Scientist: The target is calcium-dependent protein kinase 14 from Oleaceae, possibly just one domain: MSEALKRDYRVKEEIGRGKYGVVFRCHSAVTGDCFAVKSIDKRLIENDAVDSQCIYNEAKIMQLVSSNNHLNVLRIFDVYEDDSFLHIVVEYCESSDLFERINARPVFTESEALDVMVPLMEAIAHCHRHGVAHRDIKPDNILFNDSNELKLADFGSAEFFHDGQSDVWHCWDSLLCGSGGASWRGLQ

The starting nanobody, numbered sequentially along its chain, is: QVQLVETGGGLVQPGGSLRLSCAASGFEFFLYAMGWARQVPGKGLEWVSYIRLLGFPDYQDSVKGRFTISRDNAKSTVYLQMNSLKPEDTAVYYCATSWLGLFTKSEVDSWGQGTQVTVSS

Co-folded model of the target and the binder:
């Protein structure tokens, strides 16, 4: 854990875990405001020298898609680094994710489905306007804050798509099918 | 285009004060860490101070307690208040941005033109 991170934030309990990182709840040491910090273990990512440049991609992409303070994309606030870890301080979303909501309530009304799908499509369109394909759109990566605002999260699989490609946006089908195959493959 | 424009340099007596300002444009200021570096005569470029997106500062040991960095996101401006100035603080001071706020390990994304600070009798 970075000395600077511990100086600036009070790091609390683990609230999530991914392939290369652990997410903790934390609070600003100055304001007391609540954030989440994703601590990425650089040793788990650097299996060879070719991929070492990719350890910053998630943070770089999150910074890019935070443009215009878009409501439906999880915001990045700070980055800290030490020899072993990259720490990304992001918006804290205290409510359940979409996966949990679907499991708790398997049948959504048309209005409830639109309340999810419209802001999700707006977030994806925003990412696309910035040349970013999320590539891992699934209910687990769709979070909600305490005001019930949808936040597209987990840019760990995201990539820039190259010039001249025609994109077909099929995120709707991927979300409904529960697999991330069809829509992001069409983004190539 | 990214532009960083420093002002506030000049000639000052030892023990005096100066306030440097850096007006930024061409990018979304609130998404970037900002910093100050200086080119000391006869030495290389060295970091002085930086300030993160949420306003957490850091300082090199030789200026800690004498210099204060701050930012005003509404004006897209970063400041360096320099008090108790010493002859060894004489340098060209540059404003800088860093992608991701990793000044100690990242390449600087953009530099200003520099402003001369001279501390002399």
């Amino acid at each position: 854990m970075s000395e600077a991170l511990k100086r600036d934030y009070r790091v609390k309990e683990e609230i999530g875990r991914g392939k290369y990182g652990v997410v903790f709840r934390c609070h600003s040491a100055v304001t007391g405001d609540c954030f989440a910090v994703k601590s990425i273990d650089k040793r788990l990512i650097e299996n060879d020298a070719v991929d070492s440049q990719c350890i910053y991609n998630e943070a770089k992409i999150m910074q890019l898609v935070s443009s215009n303070n878009h409501l439906n994309v999880l915001r990045i606030f700070d980055v800290y680094e030490d020899d072993s870890f990259l720490h990304i301080v992001v918006e804290y979303c205290e409510s359940s994710d979409l996966f949990e909501r679907i499991n708790a309530r398997p049948v959504f009304t048309e209005s409830e489905a639109l309340d999810v799908m419209v802001p999700l499509m707006e977030a994806i369109a925003h990412c696309h306007r910035h040349g970013v394909a999320h590539r891992d759109i699934k209910p687990d990566n769709i979070l909600f804050n305490d005001s019930n605002e949808l936040k597209l999260a987990d840019f760990g699989s995201a990539e820039f798509f190259h010039d001249g490609q025609s994109d077909v946006w099929h995120c709707w089908d991927s979300l409904l099918c529960g697999s991330g195959g069809a829509s992001w493959r069409g983004l190539q | 285009q990214v532009q960083l424009v420093e002002t506030g340099g000049g000639l000052v007596q030892p023990g005096g004060s100066l306030r440097l300002s850096c007006a930024a444009s061409g990018f979304e200021f609130f998404l970037y860490a900002m910093g100050w570096a200086r080119q000391v005569p006869g030495k290389g470029l060295e970091w002085v101070s930086y300030i993160r997106l949420l306003g957490f500062p850091d300082y090199q040991d030789s200026v800690k307690g004498r210099f204060t960095i701050s930012r005003d996101n509404a004006k897209s401006t970063v400041y360096l208040q320099m008090n108790s100035l010493k002859p060894e603080d004489t340098a060209v001071y540059y404003c800088a941005t860093s992608w991701l706020g990793l000044f100690t390990k990242s390449e600087v994304d953009s530099w200003g033109q520099g402003t001369q600070v001279t501390v002399s009798s």

Colleague: Every structure and binding effect here is a model's prediction, not an experimental finding.

Scientist: Binder Leu54, in CDR2, packs against target Phe35 and Phe77. Could Leu54→Phe boost binding?

Colleague: No, it likely reduces binding sharply. The complex no longer has a convincing predicted arrangement. Perhaps the space beside those two strand residues fits leucine but not another ring.

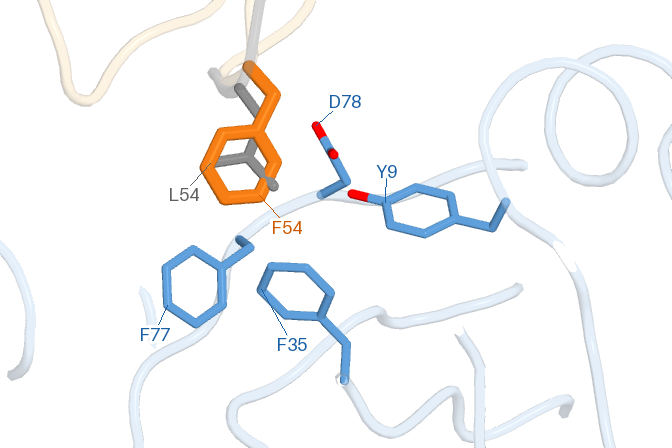
Leu54→Phe near target Tyr9, Phe35, Phe77 and Asp78, with the old side chain gray, the new one orange and target residues blue. Each close-up shows one of several predicted models, with close polar atoms joined by dashes; the text goes by what most predictions agree on, which may be fewer bonds.

Scientist: Binder Val108, in CDR3, has no stable contact with the target. Can I order Val108→Ile without worrying about losing binding?

Colleague: Yes, predicted binding holds about steady. Isoleucine makes no lasting contact either, so the extra carbon seems to have nothing to meet. The starting design remains our reference.

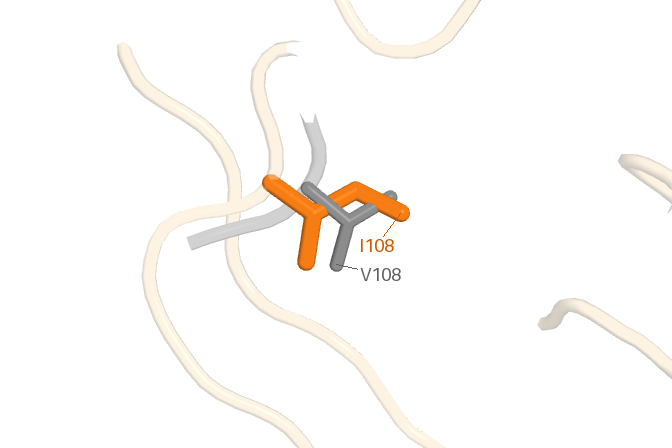
Val108→Ile, with no target residue near enough to draw.

Scientist: In CDR1, binder Leu31 rests on target Ser66, and its backbone hydrogen-bonds to target Gln63. Which way does Leu31→Val shift affinity?

Colleague: Downward; affinity likely drops. Valine keeps the backbone bond but packs on Gln63 instead of Ser66, and binder Glu28 loses its bond to the backbone of target Asn68. A shorter side chain, branched near the backbone, may seat CDR1 less well.

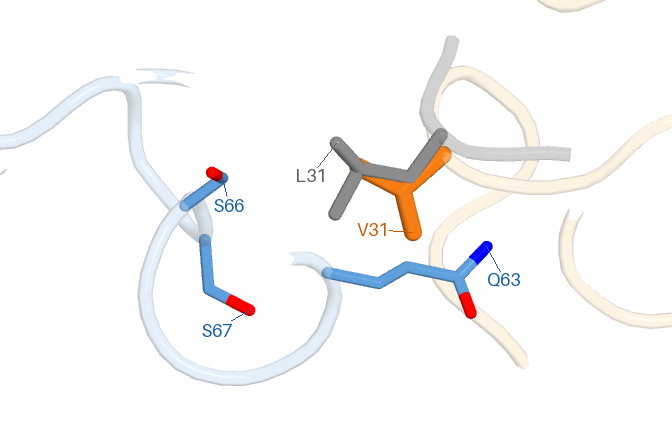
Leu31→Val beside target Gln63, Ser66 and Ser67.

Scientist: Binder Phe56, in CDR2, lies against target Asp8, Tyr9 and Val30. Could Phe56→His strengthen binding?

Colleague: No, it likely weakens it. Histidine keeps Asp8 and Tyr9 but loses Val30. Its smaller, more polar ring probably covers this partly hydrophobic patch less well.

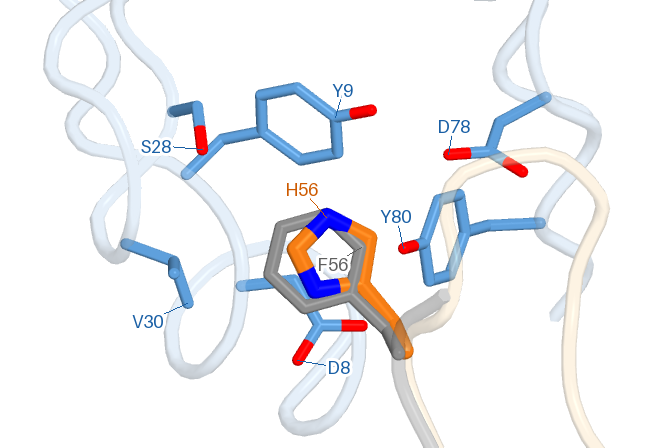
Phe56→His among target Asp8, Tyr9, Ser28, Val30, Asp78 and Tyr80.

Scientist: Nearby, binder Asp58 forms a salt bridge with target Arg7. Can I order Asp58→Val without losing binding?

Colleague: No, binding likely falls steeply, and no reliable binding geometry emerges. Valine cannot pair with arginine. Binder Arg52 also sits near Arg7, so the aspartate may be needed to offset two neighboring positive charges.

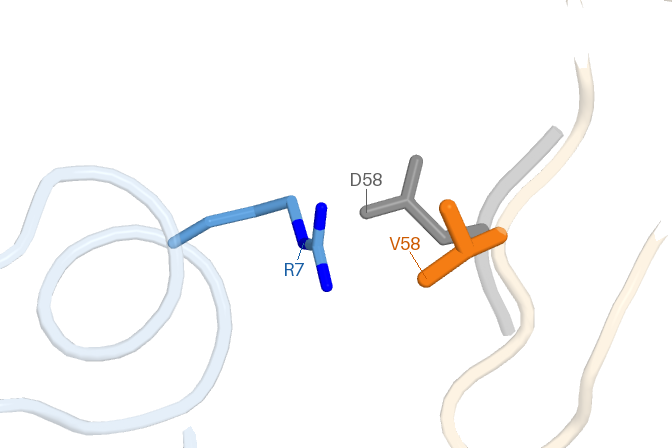
Asp58→Val beside target Arg7.

Scientist: Binder Leu102, in CDR3, only grazes target Tyr56, Val79 and Glu81. Predict how Leu102→Thr shifts affinity.

Colleague: Neither direction; affinity is likely about unchanged. Threonine has no persistent contact, suggesting those glancing touches contribute little in this pose. The reference stays.

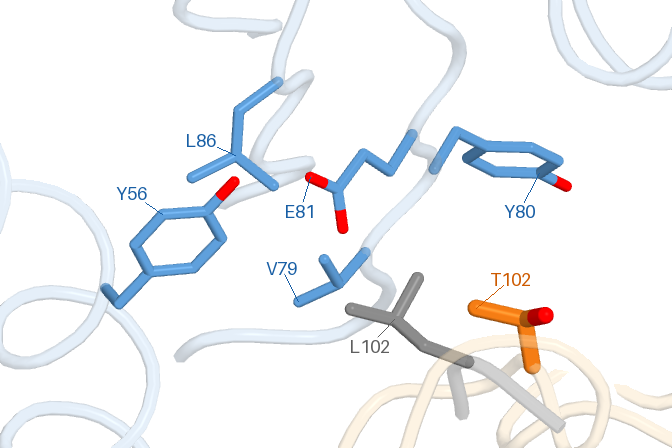
Leu102→Thr near target Tyr56, Val79, Tyr80, Glu81 and Leu86.

Scientist: In CDR3, binder Trp99 packs on target Lys60 and Gln63 and hydrogen-bonds to the latter. Binder Lys105 brushes target Glu81, and binder Asp109 has no regular partner. Could Trp99→Phe, Lys105→Glu and Asp109→Glu together boost binding?

Colleague: Yes, they likely do, and this variant becomes the reference. Phe99 packs on target Ala59 as well as Lys60 and Gln63, and bonds to Gln63 through its backbone. Neither glutamate makes a stable contact. The smaller ring may fit that helix better, but the gain can't be assigned to one mutation.

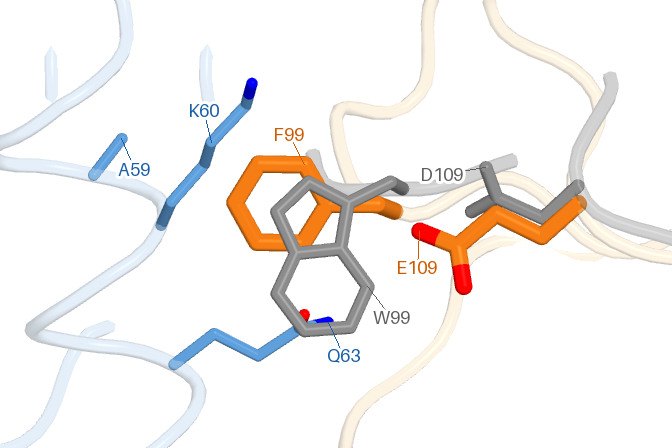
Trp99→Phe and Asp109→Glu, with target Ala59, Lys60 and Gln63.

Scientist: Binder Glu107, also in CDR3, holds no steady contact. Can I safely order Glu107→Leu?

Colleague: Yes, predicted binding improves, making this the new reference. Leucine packs against target Leu175 and the pose shifts. Binder Phe99 gains packing on target Tyr56, binder Leu100 on target Gln63, and binder Leu102 on target Val79. Trading a charge for a hydrophobic side chain seems to settle the whole loop against the target.

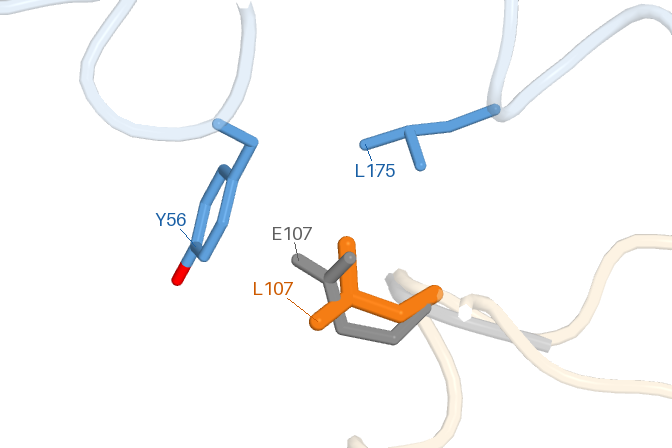
Glu107→Leu near target Tyr56 and Leu175, with the old binder laid onto the new pose.

Scientist: Back to binder Phe56, on target Asp8, Tyr9 and Val30. Which way does Phe56→Asn move affinity?

Colleague: Downward, by the prediction. Asparagine packs only on Asp8. The binder shifts, its Pro57 gaining a backbone bond to target Arg7 while its Arg52 loses a salt bridge with target Asp78. As with histidine, a smaller polar group seems a poor substitute for the hydrophobic ring.

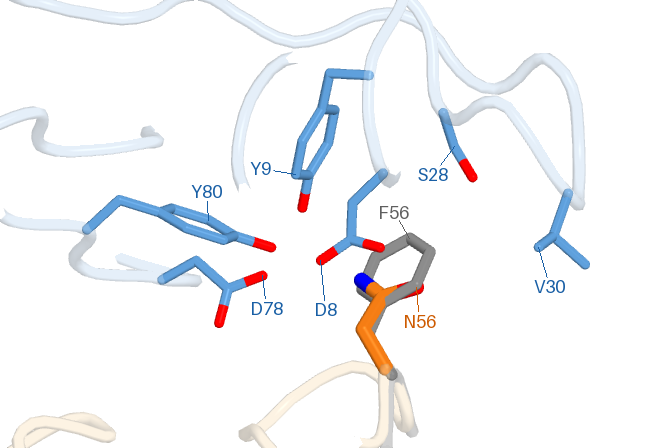
Phe56→Asn among target Asp8, Tyr9, Ser28, Val30, Asp78 and Tyr80.

Scientist: Binder Phe56 has those same partners, binder Leu102 now packs on target Tyr56, Val79, Tyr80 and Glu81, and binder Ser106 skims target Leu175. Could Phe56→His, Leu102→Pro and Ser106→Asn boost binding?

Colleague: No, they likely reduce it greatly. His56 loses Val30, Pro102 only grazes Glu81, and Asn106 has no stable partner. The pose shifts, separating binder Arg52 from its salt bridge with target Asp78, and binder Phe99 from target Tyr56. Histidine was already unfavorable alone, and proline may distort CDR3, but their shares are unclear.

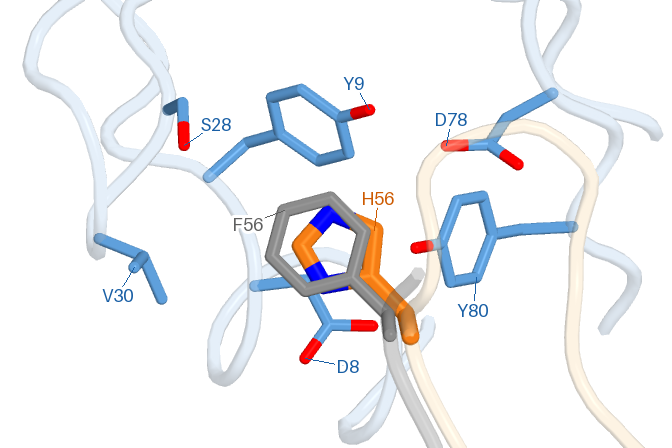
Phe56→His, with target Asp8, Tyr9, Ser28, Val30, Asp78 and Tyr80.

Scientist: In CDR1, binder Glu28 packs on target Ser67 and hydrogen-bonds to both it and the backbone of target Asn68. Can I order Glu28→Ser without losing binding?

Colleague: No, binding likely drops a long way. Serine holds none of those contacts, the pose moves, and binder Phe30 comes off target Arg75. Serine can hydrogen-bond, but is probably too short to reach this target loop.

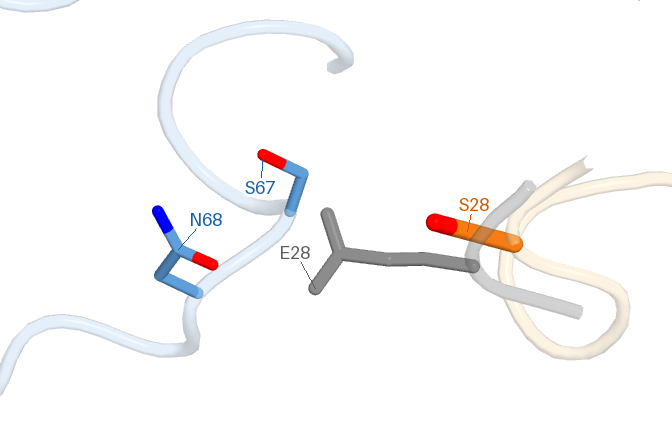
Glu28→Ser beside target Ser67 and Asn68.

Scientist: Binder Leu53, in CDR2, sits against target Phe77. Predict the effect of Leu53→Tyr on affinity.

Colleague: A large drop is predicted. Tyrosine keeps Phe77 and adds a hydrogen bond to target Arg75, while binder Phe99 trades target Tyr56 for Val79. Those contacts don't explain so large a loss, though they show that an added hydrogen bond need not help.

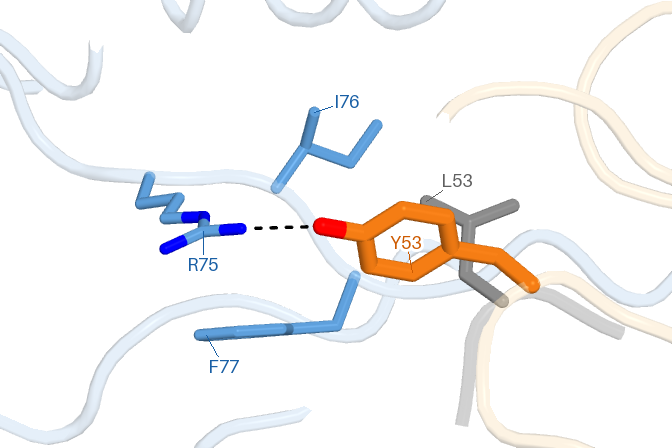
Leu53→Tyr near target Arg75, Ile76 and Phe77.

Scientist: Binder Leu31 contacts target Gln63 and Ser66, binder Gly101 lightly touches target Asp78 and Val79, and binder Leu107 packs on target Leu175. Could Leu31→Pro, Gly101→Ser and Leu107→Tyr improve binding?

Colleague: No, binding likely weakens. Ser101 hydrogen-bonds to Asp78 and Tyr107 packs on target Tyr56, but Pro31 barely reaches Gln63. The pose shifts and binder Glu28 loses its hold on target Ser67 and Asn68. Proline may disrupt CDR1, although no mutation is isolated here.

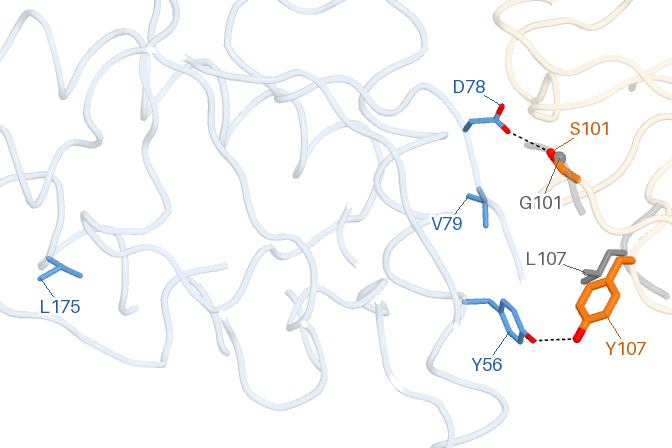
Leu107→Tyr and Gly101→Ser, with target Tyr56, Asp78, Val79 and Leu175.

Scientist: In the current reference, binder Val108 just brushes target Trp184. Can I order Val108→Ile without worrying about binding?

Colleague: Yes, binding should improve, and this becomes the reference. Isoleucine packs against Trp184, and binder Gly101 gains a backbone bond to target Asp78. The same mutation was neutral earlier. Presumably the intervening CDR3 changes bring the tryptophan within reach of the extra carbon.

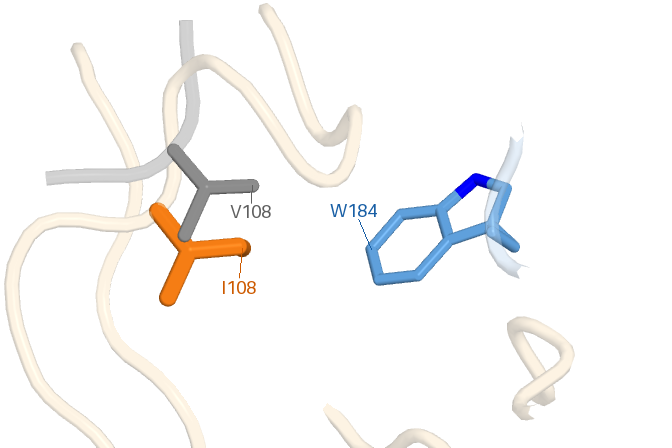
Val108→Ile beside target Trp184.

Scientist: Binder Leu31 still packs on target Ser66 and bonds through its backbone to target Gln63. Which direction does Leu31→Ile take affinity?

Colleague: Likely far downward. The backbone bond survives, but the Ser66 packing goes. The pose shifts, and binder Arg52 and Gly101 lose their salt bridge and hydrogen bond to target Asp78. Isoleucine matches leucine in size but branches early, like valine, so shape seems to matter here.

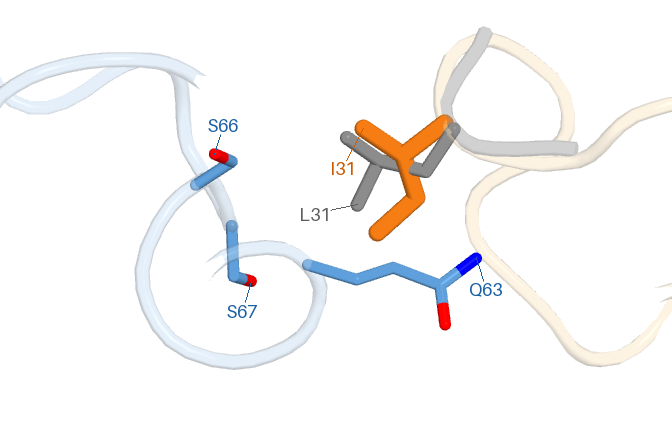
Leu31→Ile beside target Gln63, Ser66 and Ser67.

Scientist: Binder Leu54 packs on target Phe35 and Phe77; binder Phe99 on target Tyr56, Ala59, Lys60 and Gln63; and binder Leu100 on target Gln63, Ile76 and Val79. Could Leu54→Ser, Phe99→Asn and Leu100→Tyr boost binding?

Colleague: No, a heavy loss is predicted. Ser54 hydrogen-bonds to target Asp78, Asn99 only grazes Gln63, and Tyr100 packs on Lys60 with a backbone bond to Gln63. In the shifted pose, binder Arg52 pairs with target Asp8 instead of Asp78 and loses its bond to the Val79 backbone, while binder Gly101 releases Asp78. The new polar contacts probably cannot replace so much hydrophobic packing, though no single mutation can be blamed.

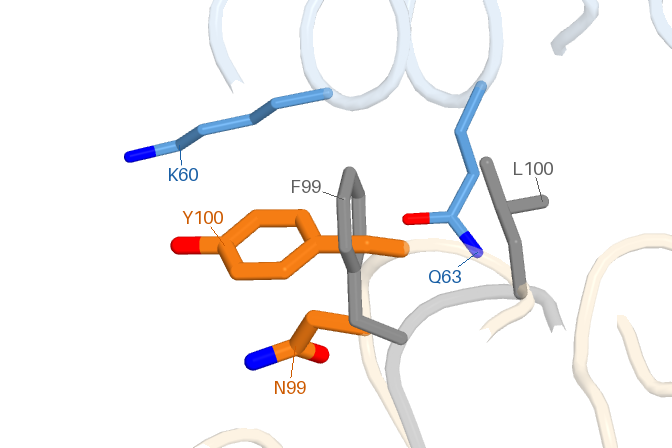
Leu100→Tyr and Phe99→Asn near target Lys60 and Gln63, with the old binder laid onto the new pose.

Scientist: Binder Glu28 still hydrogen-bonds to target Ser67 and Asn68. Can I order Glu28→Thr without losing binding?

Colleague: No, binding likely drops sharply. Threonine barely meets Ser67, and binder Phe30 again loses target Arg75. As with serine, a short hydroxyl side chain seems unable to replace glutamate's reach and carboxylate.

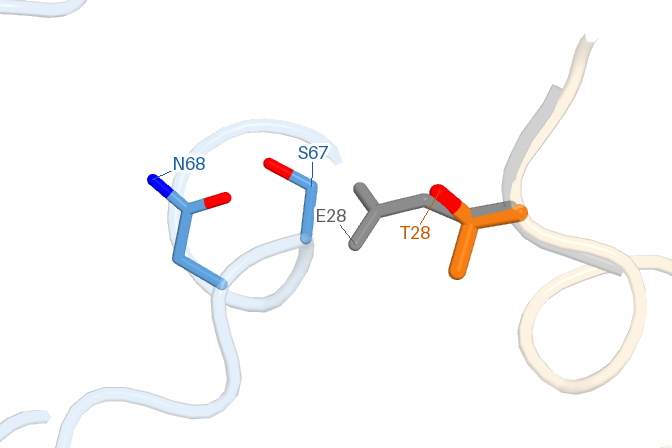
Glu28→Thr beside target Ser67 and Asn68.

Scientist: Which design is best overall?

Colleague: The one carrying Trp99→Phe, Lys105→Glu, Glu107→Leu, Val108→Ile and Asp109→Glu, all in CDR3. It is predicted to bind far better than the start, with a confidently modelled interface: QVQLVETGGGLVQPGGSLRLSCAASGFEFFLYAMGWARQVPGKGLEWVSYIRLLGFPDYQDSVKGRFTISRDNAKSTVYLQMNSLKPEDTAVYYCATSFLGLFTESLIESWGQGTQVTVSS

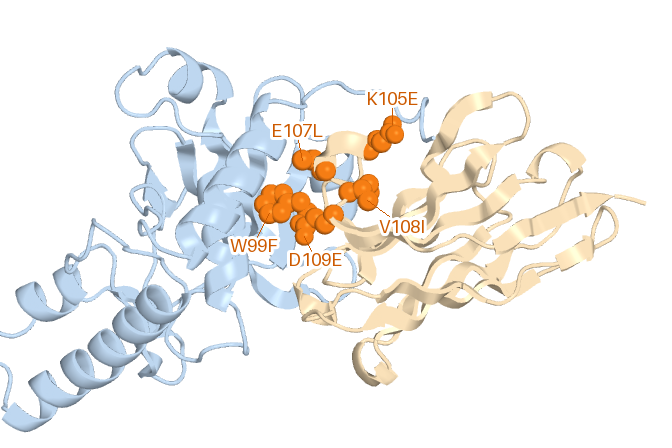
The final complex, with the target pale blue, the binder pale orange and side chains that differ from the start as orange spheres.

Scientist: So what does this target want from a binder?

Colleague: In CDR1, the predictions favor long, acidic Glu28 at target Ser67 and Asn68, and Leu31 against target Ser66. In CDR2, they favor leucines at 53 and 54 on target Phe77, Phe56 over target Asp8 and Tyr9, and Asp58 opposite target Arg7. Binder Arg52's salt bridge with target Asp78 disappears in several variants predicted to be weaker.

In CDR3, they favor hydrophobic packing: Phe99 along the target helix from Tyr56 to Gln63, Leu100 and Leu102 around target Val79, and Leu107, which ends up on target Leu176. Binder Ile108 joins Phe103, Glu105 and framework residues Ala37, Leu45, Trp47 and Trp111 around target Trp184. Binder Glu109 finally pairs with target Lys60, though its contribution is not isolated.

At the binder's positions, the predictions argue against short side chains at 28, early branching at 31, aromatic rings at 53 or 54, smaller polar groups at 56, and losing the charge at 58.